# A nanobody against 2-C-methyl-D-erythritol 2,4-cyclodiphosphate synthase

Target, the enzyme from Bacteroidota: MSYRIGFGVDYHQLVTGKKLWIGGIEIPHDKGATGHSDADVLLHAICDALLGALSLGDIGVHFPNNSDKYKDIDSKILLRETFDLIQKEGYDVVNIDSTICLERPRINPYVMKMRETIAPIVHLSVRDVSIKATTTEQMGFVGREEGLKAYATVLLEKKSENVAMGEM

Starting nanobody (VHH): DVQLQESGGGLVQAGGSLRLSCAASGSILSLLEVGWWRQAPGKEREFVARIILSKSIKLADSVKGRFTISIDSAENTLALQMNRLKPEDTAVYYCFAILKEAYWGQGTQVTVSS

Predicted starting complex, target first:
Amino acid sequence: MSYRIGFGVDYHQLVTGKKLWIGGIEIPHDKGATGHSDADVLLHAICDALLGALSLGDIGVHFPNNSDKYKDIDSKILLRETFDLIQKEGYDVVNIDSTICLERPRINPYVMKMRETIAPIVHLSVRDVSIKATTTEQMGFVGREEGLKAYATVLLEKKSENVAMGEM
Amino acid sequence: DVQLQESGGGLVQAGGSLRLSCAASGSILSLLEVGWWRQAPGKEREFVARIILSKSIKLADSVKGRFTISIDSAENTLALQMNRLKPEDTAVYYCFAILKEAYWGQGTQVTVSS
């Protein structure tokens, strides 16, 4: 069996008047993230980790922000398409570990719903999707509530009987 | 919130057919994804079939050629037509949807006897 590790990092600016999407769910707050798609920092970091594990580049290579196809798109769709690419390469996801750096709002009440949303998209059980949160204790751009970031690592496993070279 | 209710499970002999249905509380056509998963005793829940609306259908390799997934927009239901059933298809089958988050039905038992 062959295993591959991936790592992803993403950052987004927080502004008033935008919805806050993290981990595939909307979180009530007076600020939201700007950027590509719905700017879901966690799903983007996970996509980058998945792509990176197979040396396929990053989310911007596969879903360019200057393409009308991906404008304002729900990042759950980006995660689904990224996962389909991973499966086409002949890999399954083993687990995901992640950390969200965000001063406010508190996200602990939403973590289980994020895990429940992400897991079926990447064909995992909930127990294989770990999401942790931290603040910077009011230091830096995260602490000043100017932005947020996420880190993700993934482990991929080569499918034992499948060579994804030919899809029937 | 999306509420999902499965129906159509039951006992069937190997080689037989069964049709599952899933009713949704809101319009199925407004969802991002709908599908079916199953869980056999002592095993983890596994993917069976999905529709990404207006785009594509995907089925698990183990059911390709035997199962068909479809939407009945008039009845606002998702269906799974299961043909040439095998004992290894025995499981609780769950309706699944994605919109603002992931949603699951309560499941319906399908038992395939030898």
């Amino acid at each position: 069996m062959s295993y591959r590790i991936g790592f992803g990092v993403d950052y987004h600016q927080l502004v008033t008047g935008k919805k806050l999407w993290i981990g595939g769910i909307e979180i009530p707050h007076d600020k939201g993230a700007t950027g590509h798609s719905d700017a879901d920092v966690l799903l983007h970091a996970i996509c980058d980790a998945l792509l990176g594990a197979l040396s396929l580049g990053d989310i911007g290579v596969h879903f360019p922000n200057n393409s009308d196809k991906y404008k304002d798109i729900d990042s759950k769709i980006l995660l689904r398409e990224t996962f389909d690419l991973i499966q086409k390469e002949g890999y399954d996801v083993v687990n995901i570990d992640s950390t969200i750096c965000l001063e406010r709002p508190r996200i602990n009440p939403y973590v289980m719903k994020m895990r429940e949303t992400i897991a079926p998209i990447v064909h995992l059980s909930v127990r294989d999707v770990s999401i942790k949160a931290t603040t910077t204790e009011q230091m830096g751009f995260v602490g000043r509530e100017e932005g947020l970031k996420a880190y993700a690592t993934v482990l991929l496993e080569k499918k034992s009987e499948n060579v994804a070279m030919g899809e029937m | 919130d999306v509420q999902l209710q499965e129906s159509g499970g039951g006992l069937v002999q190997a080689g037989g057919s069964l049709r599952l249905s899933c009713a949704a509380s809101g319009s199925i056509l407004s969802l991002l994804e709908v599908g079916w998963w199953r869980q056999a005793p002592g095993k983890e829940r596994e993917f069976v079939a999905r529709i990404i609306l207006s785009k594509s259908i995907k089925l698990a390799d183990s059911v390709k050629g035997r199962f068909t997934i479809s939407i009945d927009s008039a009845e606002n239901t998702l269906a799974l037509q299961m043909n040439r059933l095998k004992p290894e298809d025995t499981a609780v089958y769950y309706c699944f949807a994605i919109l603002k988050e992931a949603y699951w039905g309560q499941g319906t038992q399908v038992t395939v006897s030898s």

The site spans two helical stretches of the target and nearby loops. One stretch presents K76, I77, R80, E81, D84 and Q87, and the other K113, T117, P120 and I121. The loops contribute W21, I25, E26, D74 and H123. The binder's CDR1 and CDR2 face the first stretch, its CDR3 reaches both, and its framework residues W37, F47 and W104 cover target P120 and H123.

Both the complexes and their binding outcomes are predicted rather than measured. All mutations are in the binder, and numbering is sequential along each chain, not by an antibody scheme.

## Trial 1: R to N at position 50, L to T at position 99

Binder R50 forms a salt bridge with target D84 while lying against the like-charged target R80. Binder L99 only grazes target D74 and K76. Relative to the starting design, predicted binding deteriorates sharply, and both mutations are dropped. The variant cannot be placed reliably, so loss of the salt bridge is only a possible cause.

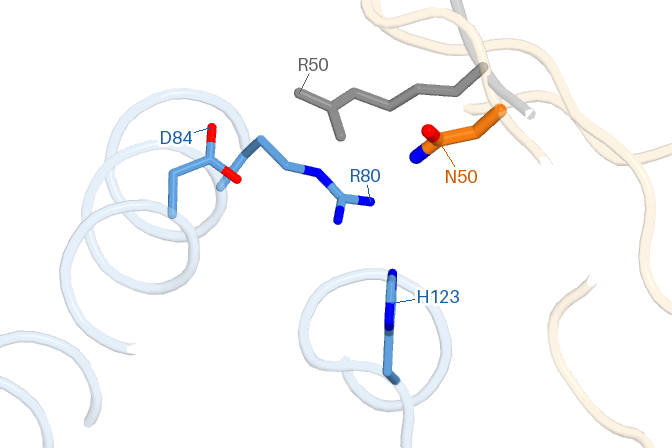
R to N at position 50, with the old side chain gray, the new one orange, and target R80, D84 and H123 blue. Only one of the repeated predictions is pictured each time, with dashes for its possible hydrogen bonds; the discussion ignores those that don't recur across predictions.

## Trial 2: I to F at position 52

Binder I52, in CDR2, rests against target R80. The variant is greatly improved in predicted binding and becomes the best design so far.

F52 covers target I77, R80 and E81, probably because its broad ring spans both the isoleucine and the nonpolar stems of the charged side chains. Binder L32 gains contact with target K76 and I77, and binder K100 gains a backbone hydrogen bond to target K76. Binder R50 stops packing against target R80, and binder A102 loses its backbone hydrogen bond to target T117.

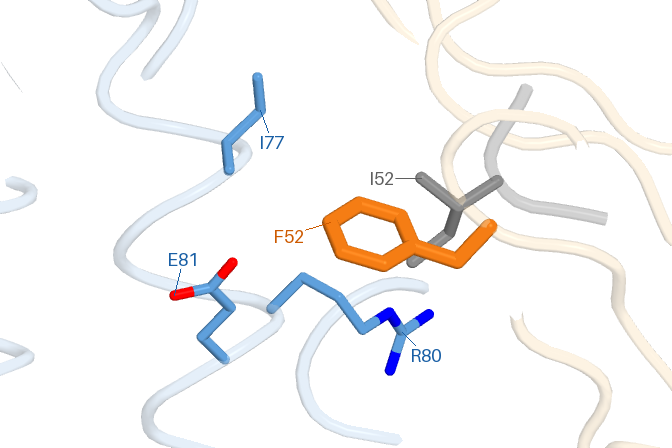
I to F at position 52, with target I77, R80 and E81.

## Trial 3: R to Q at position 50, L to S at position 99

Binder R50 pairs with target D84, while binder L99 skims target D74 and K76. The mutations make predicted binding weaker and are not kept. Q50 hydrogen-bonds to target R80, and S99 makes a backbone hydrogen bond to target K76. These bonds may not repay the lost salt bridge, though neither mutation is tested alone.

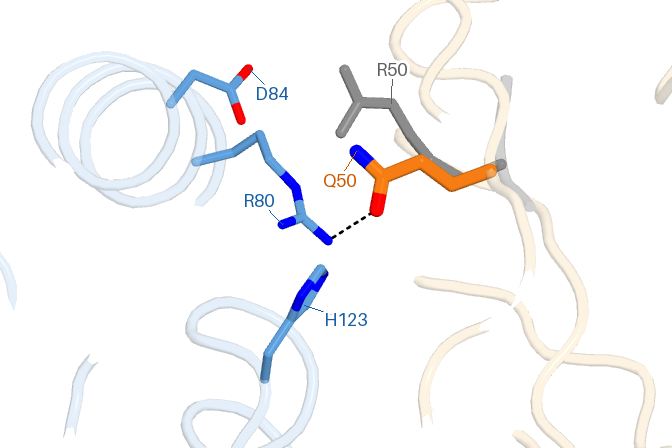
R to Q at position 50, with target R80, D84 and H123.

## Trial 4: L to M at position 53, K to Q at position 58

In CDR2, L53 brushes target I77 and K58 hydrogen-bonds to target Q87. Against the best design so far, computed binding deteriorates severely, and the pair is discarded. No dependable model of the complex emerges, so contacts cannot explain the loss.

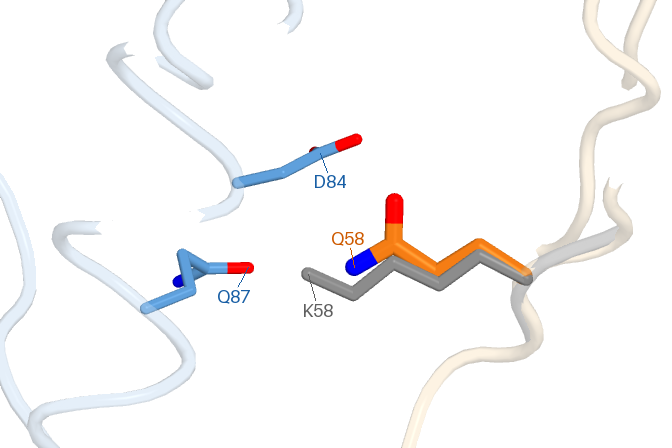
K to Q at position 58, with the variant laid onto the earlier design's pose beside target D84 and Q87.

## Trial 5: K to Y at position 100

Binder K100, in CDR3, makes a backbone hydrogen bond to target K76. The variant is badly impaired in predicted binding, so lysine stays. Y100 keeps that bond, which leaves the result unexplained by contacts. The missing positive charge may matter.

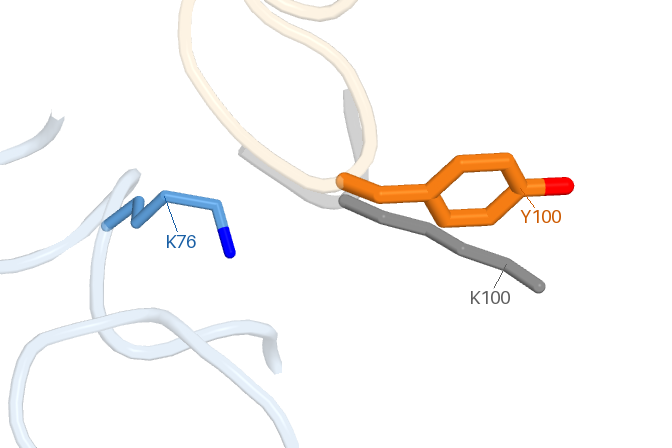
K to Y at position 100, with target K76.

## Trial 6: K to H at position 58, K to Y at position 100

Binder K58 hydrogen-bonds to target Q87, and binder K100 has its backbone bond to target K76. Replacing both makes modeled binding much weaker, and neither mutation is kept. The variant's placement is uncertain. Since Y100 is already costly alone, the effect of H58 cannot be judged.

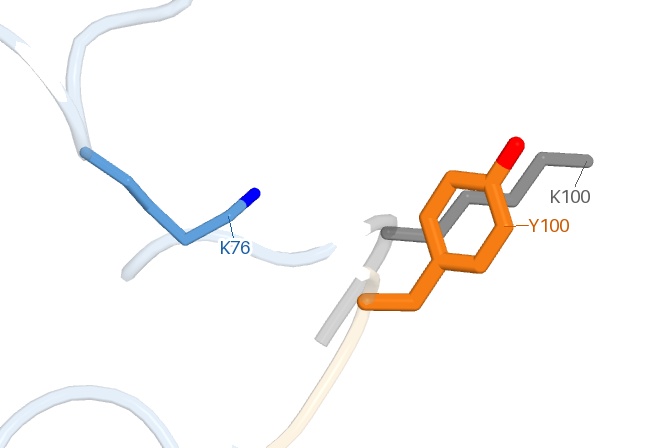
K to Y at position 100 in the double mutant, with target K76.

## Trial 7: K to L at position 100

The starting contact is again the backbone bond between binder K100 and target K76. Predicted binding deteriorates steeply, and lysine is retained. L100 preserves the bond and touches target W21, while binder F52 loses contact with target E81. With both aromatic and aliphatic replacements faring poorly, this position probably benefits more from charge than from nonpolar surface.

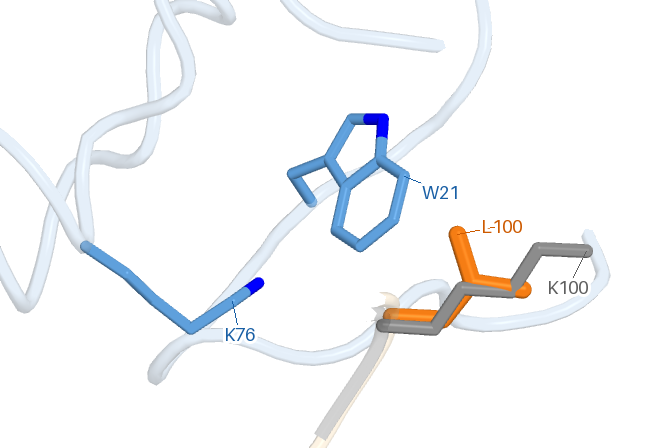
K to L at position 100, with target W21 and K76.

## Trial 8: L to I at position 99, E to F at position 101

Binder L99 hardly reaches target D74 and K76, whereas binder E101 lies against target K113 and forms a salt bridge with it. The variant is heavily impaired in computed binding and is set aside. It has no trustworthy bound arrangement. One possibility is that it gives up the salt bridge without a compensating interaction.

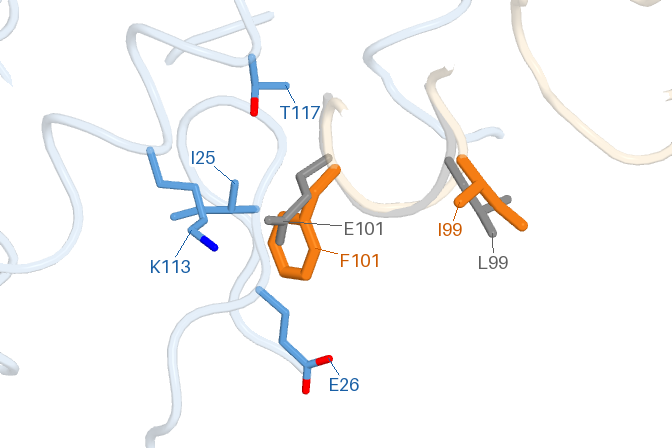
E to F at position 101 and L to I at position 99, with target I25, E26, K113 and T117.

## Trial 9: L to D at position 99, E to Y at position 101

The same CDR3 residues change: L99, at the fringe of target D74 and K76, and E101, paired with target K113. The mutations make predicted binding stronger, and both join F52 in the best design so far.

D99 remains marginal, while Y101 trades the salt bridge for packing against target I25 and K113. Binder K100 now touches target W21 and forms a salt bridge with target E26, consistent with a role for its charge. Given trial 8, a ring at position 101 does not guarantee a gain. The tyrosine hydroxyl, the new negative charge near target K76, or both may make the difference.

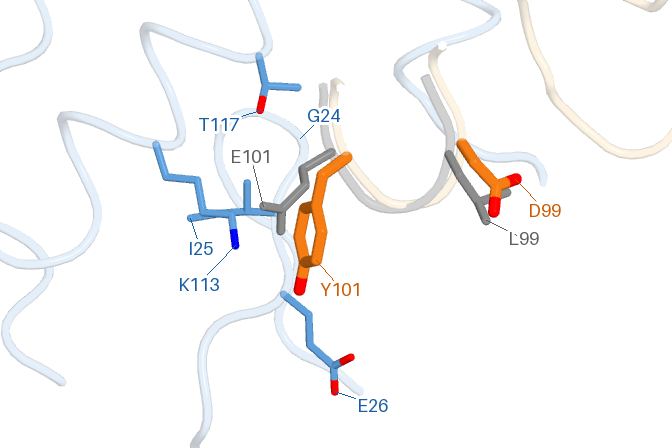
E to Y at position 101 and L to D at position 99, with target G24, I25, E26, K113 and T117.

## Trial 10: L to I at position 32, I to L at position 98

L32 in CDR1 contacts target D74 and I77, and I98 in CDR3 contacts target K76 and I121. Predicted binding improves, and this variant becomes the best design so far. Both new residues keep the same partners, and binder L53 now settles against target I77. These swaps change branching without changing size, so a closer fit is plausible, although neither can be credited separately.

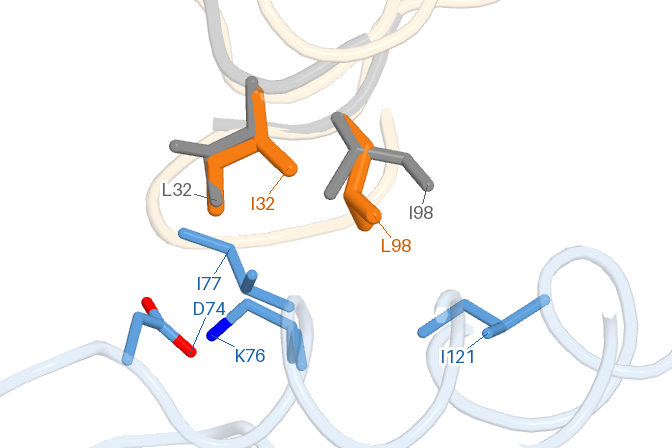
L to I at position 32 and I to L at position 98, with target D74, K76, I77 and I121.

## Trial 11: E to D at position 33, R to Y at position 50

Binder E33 and R50 form salt bridges with target R80 and D84, respectively. The variant is strongly impaired in modeled binding and is dropped. D33 keeps its bridge, while Y50 lies against target R80 and hydrogen-bonds to target D84. Binder K58 also loses a salt bridge to that aspartate. Target D84 thus loses two ionic partners, a likely cost, though the shorter D33 may contribute.

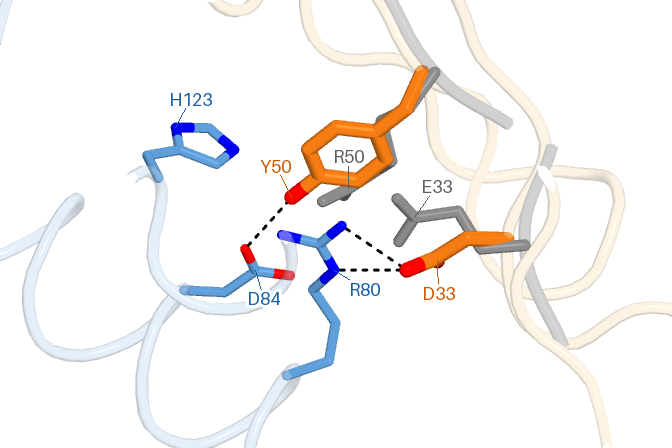
R to Y at position 50 and E to D at position 33, with target R80, D84 and H123.

## Trial 12: I to A at position 32, F to D at position 52

Binder I32 touches target D74 and I77, and binder F52 covers target I77, R80 and E81. The mutations make predicted binding far weaker and are rejected. A32 retains only target I77, D52 finds no lasting partner, and binder L53 loses its packing against target I77. New contacts from binder E44 to target S125 and binder R50 to target R80 apparently cannot replace the lost nonpolar cover.

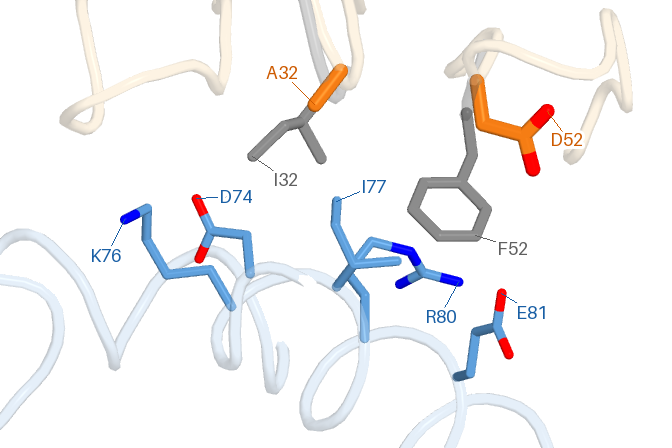
I to A at position 32 and F to D at position 52, with target D74, K76, I77, R80 and E81.

## Trial 13: L to T at position 53, L to W at position 98

Binder L53 rests on target I77, and binder L98 on target K76 and I121. Computed binding deteriorates greatly, so both leucines stay. The complex is too uncertain to supply new contacts. Tryptophan may be too bulky, or threonine too small and polar.

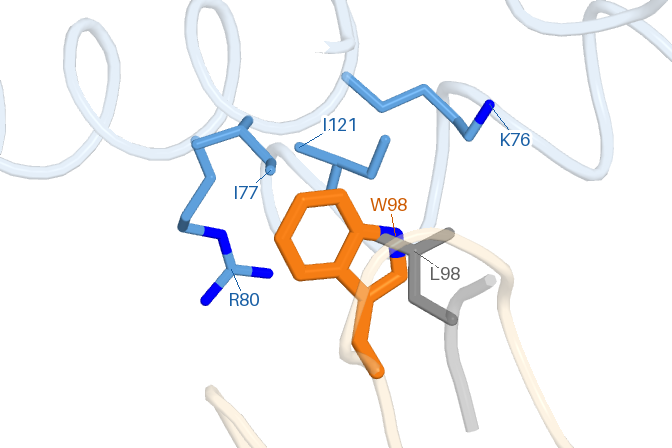
L to W at position 98, with target K76, I77, R80 and I121.

## Trial 14: F to Q at position 52

Binder F52 spans target I77, R80 and E81. The glutamine variant is impaired in predicted binding and is not kept. Q52 reaches only target R80, as the original isoleucine does. Binder R50 gains packing against target R80, while binder L53 loses it against target I77. This single mutation supports the inference that the ring's wider coverage matters.

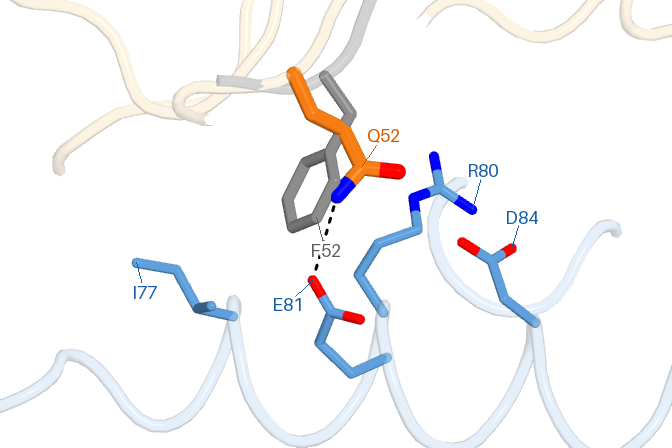
F to Q at position 52, with target I77, R80, E81 and D84.

## Trial 15: F to W at position 52, D to R at position 99

Binder F52 lies across target I77, R80 and E81, and binder D99 grazes target D74 and K76. The mutations make predicted binding much weaker and are discarded. Both positions keep their contacts, but binder L53 no longer packs against target I77. The larger ring may disturb its neighbor, or R99 may repel target K76. The contacts do not settle which.

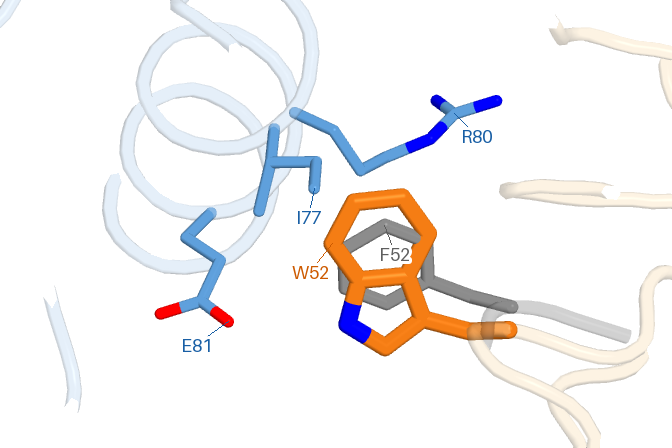
F to W at position 52, with target I77, R80 and E81.

## The resulting design

The overall best design comes from trial 10: DVQLQESGGGLVQAGGSLRLSCAASGSILSLIEVGWWRQAPGKEREFVARIFLSKSIKLADSVKGRFTISIDSAENTLALQMNRLKPEDTAVYYCFALDKYAYWGQGTQVTVSS

It carries I32, F52, L98, D99 and Y101. Its interface is modeled with confidence, and its predicted binding is far better than that of the starting design.

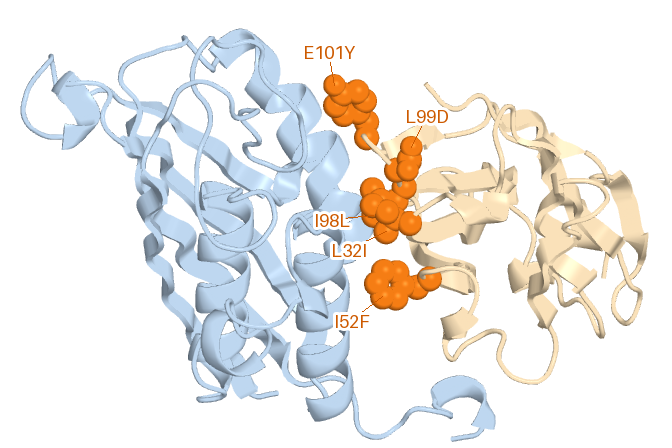
The final complex, with the target pale blue, the binder pale orange and the side chains that differ from the start as orange spheres.

## What this target wants from a binder

The predictions favor nonpolar cover around target I77, supplied by binder I32, L53 and especially F52, the only gain traced to a single mutation. They also favor a medium aliphatic side chain at binder position 98, against target K76 and I121, and the combination of binder D99 and Y101, with the tyrosine against target I25 and K113. Binder W37, F47, F96 and W104 provide aromatic cover for target P120 and H123, although no trial tests them.

Around this packing, the favored designs match charges: binder E33 with target R80, binder R50 and K58 with target D84, and binder K100 with target E26. Of these, only K100 is tested alone.

The predictions disfavor glutamine at binder position 52 and tyrosine or leucine at position 100. Less directly, the paired mutations argue against neutral replacements at positions 50 and 58, aspartate at position 52, and enlarging position 52 or 98 to tryptophan.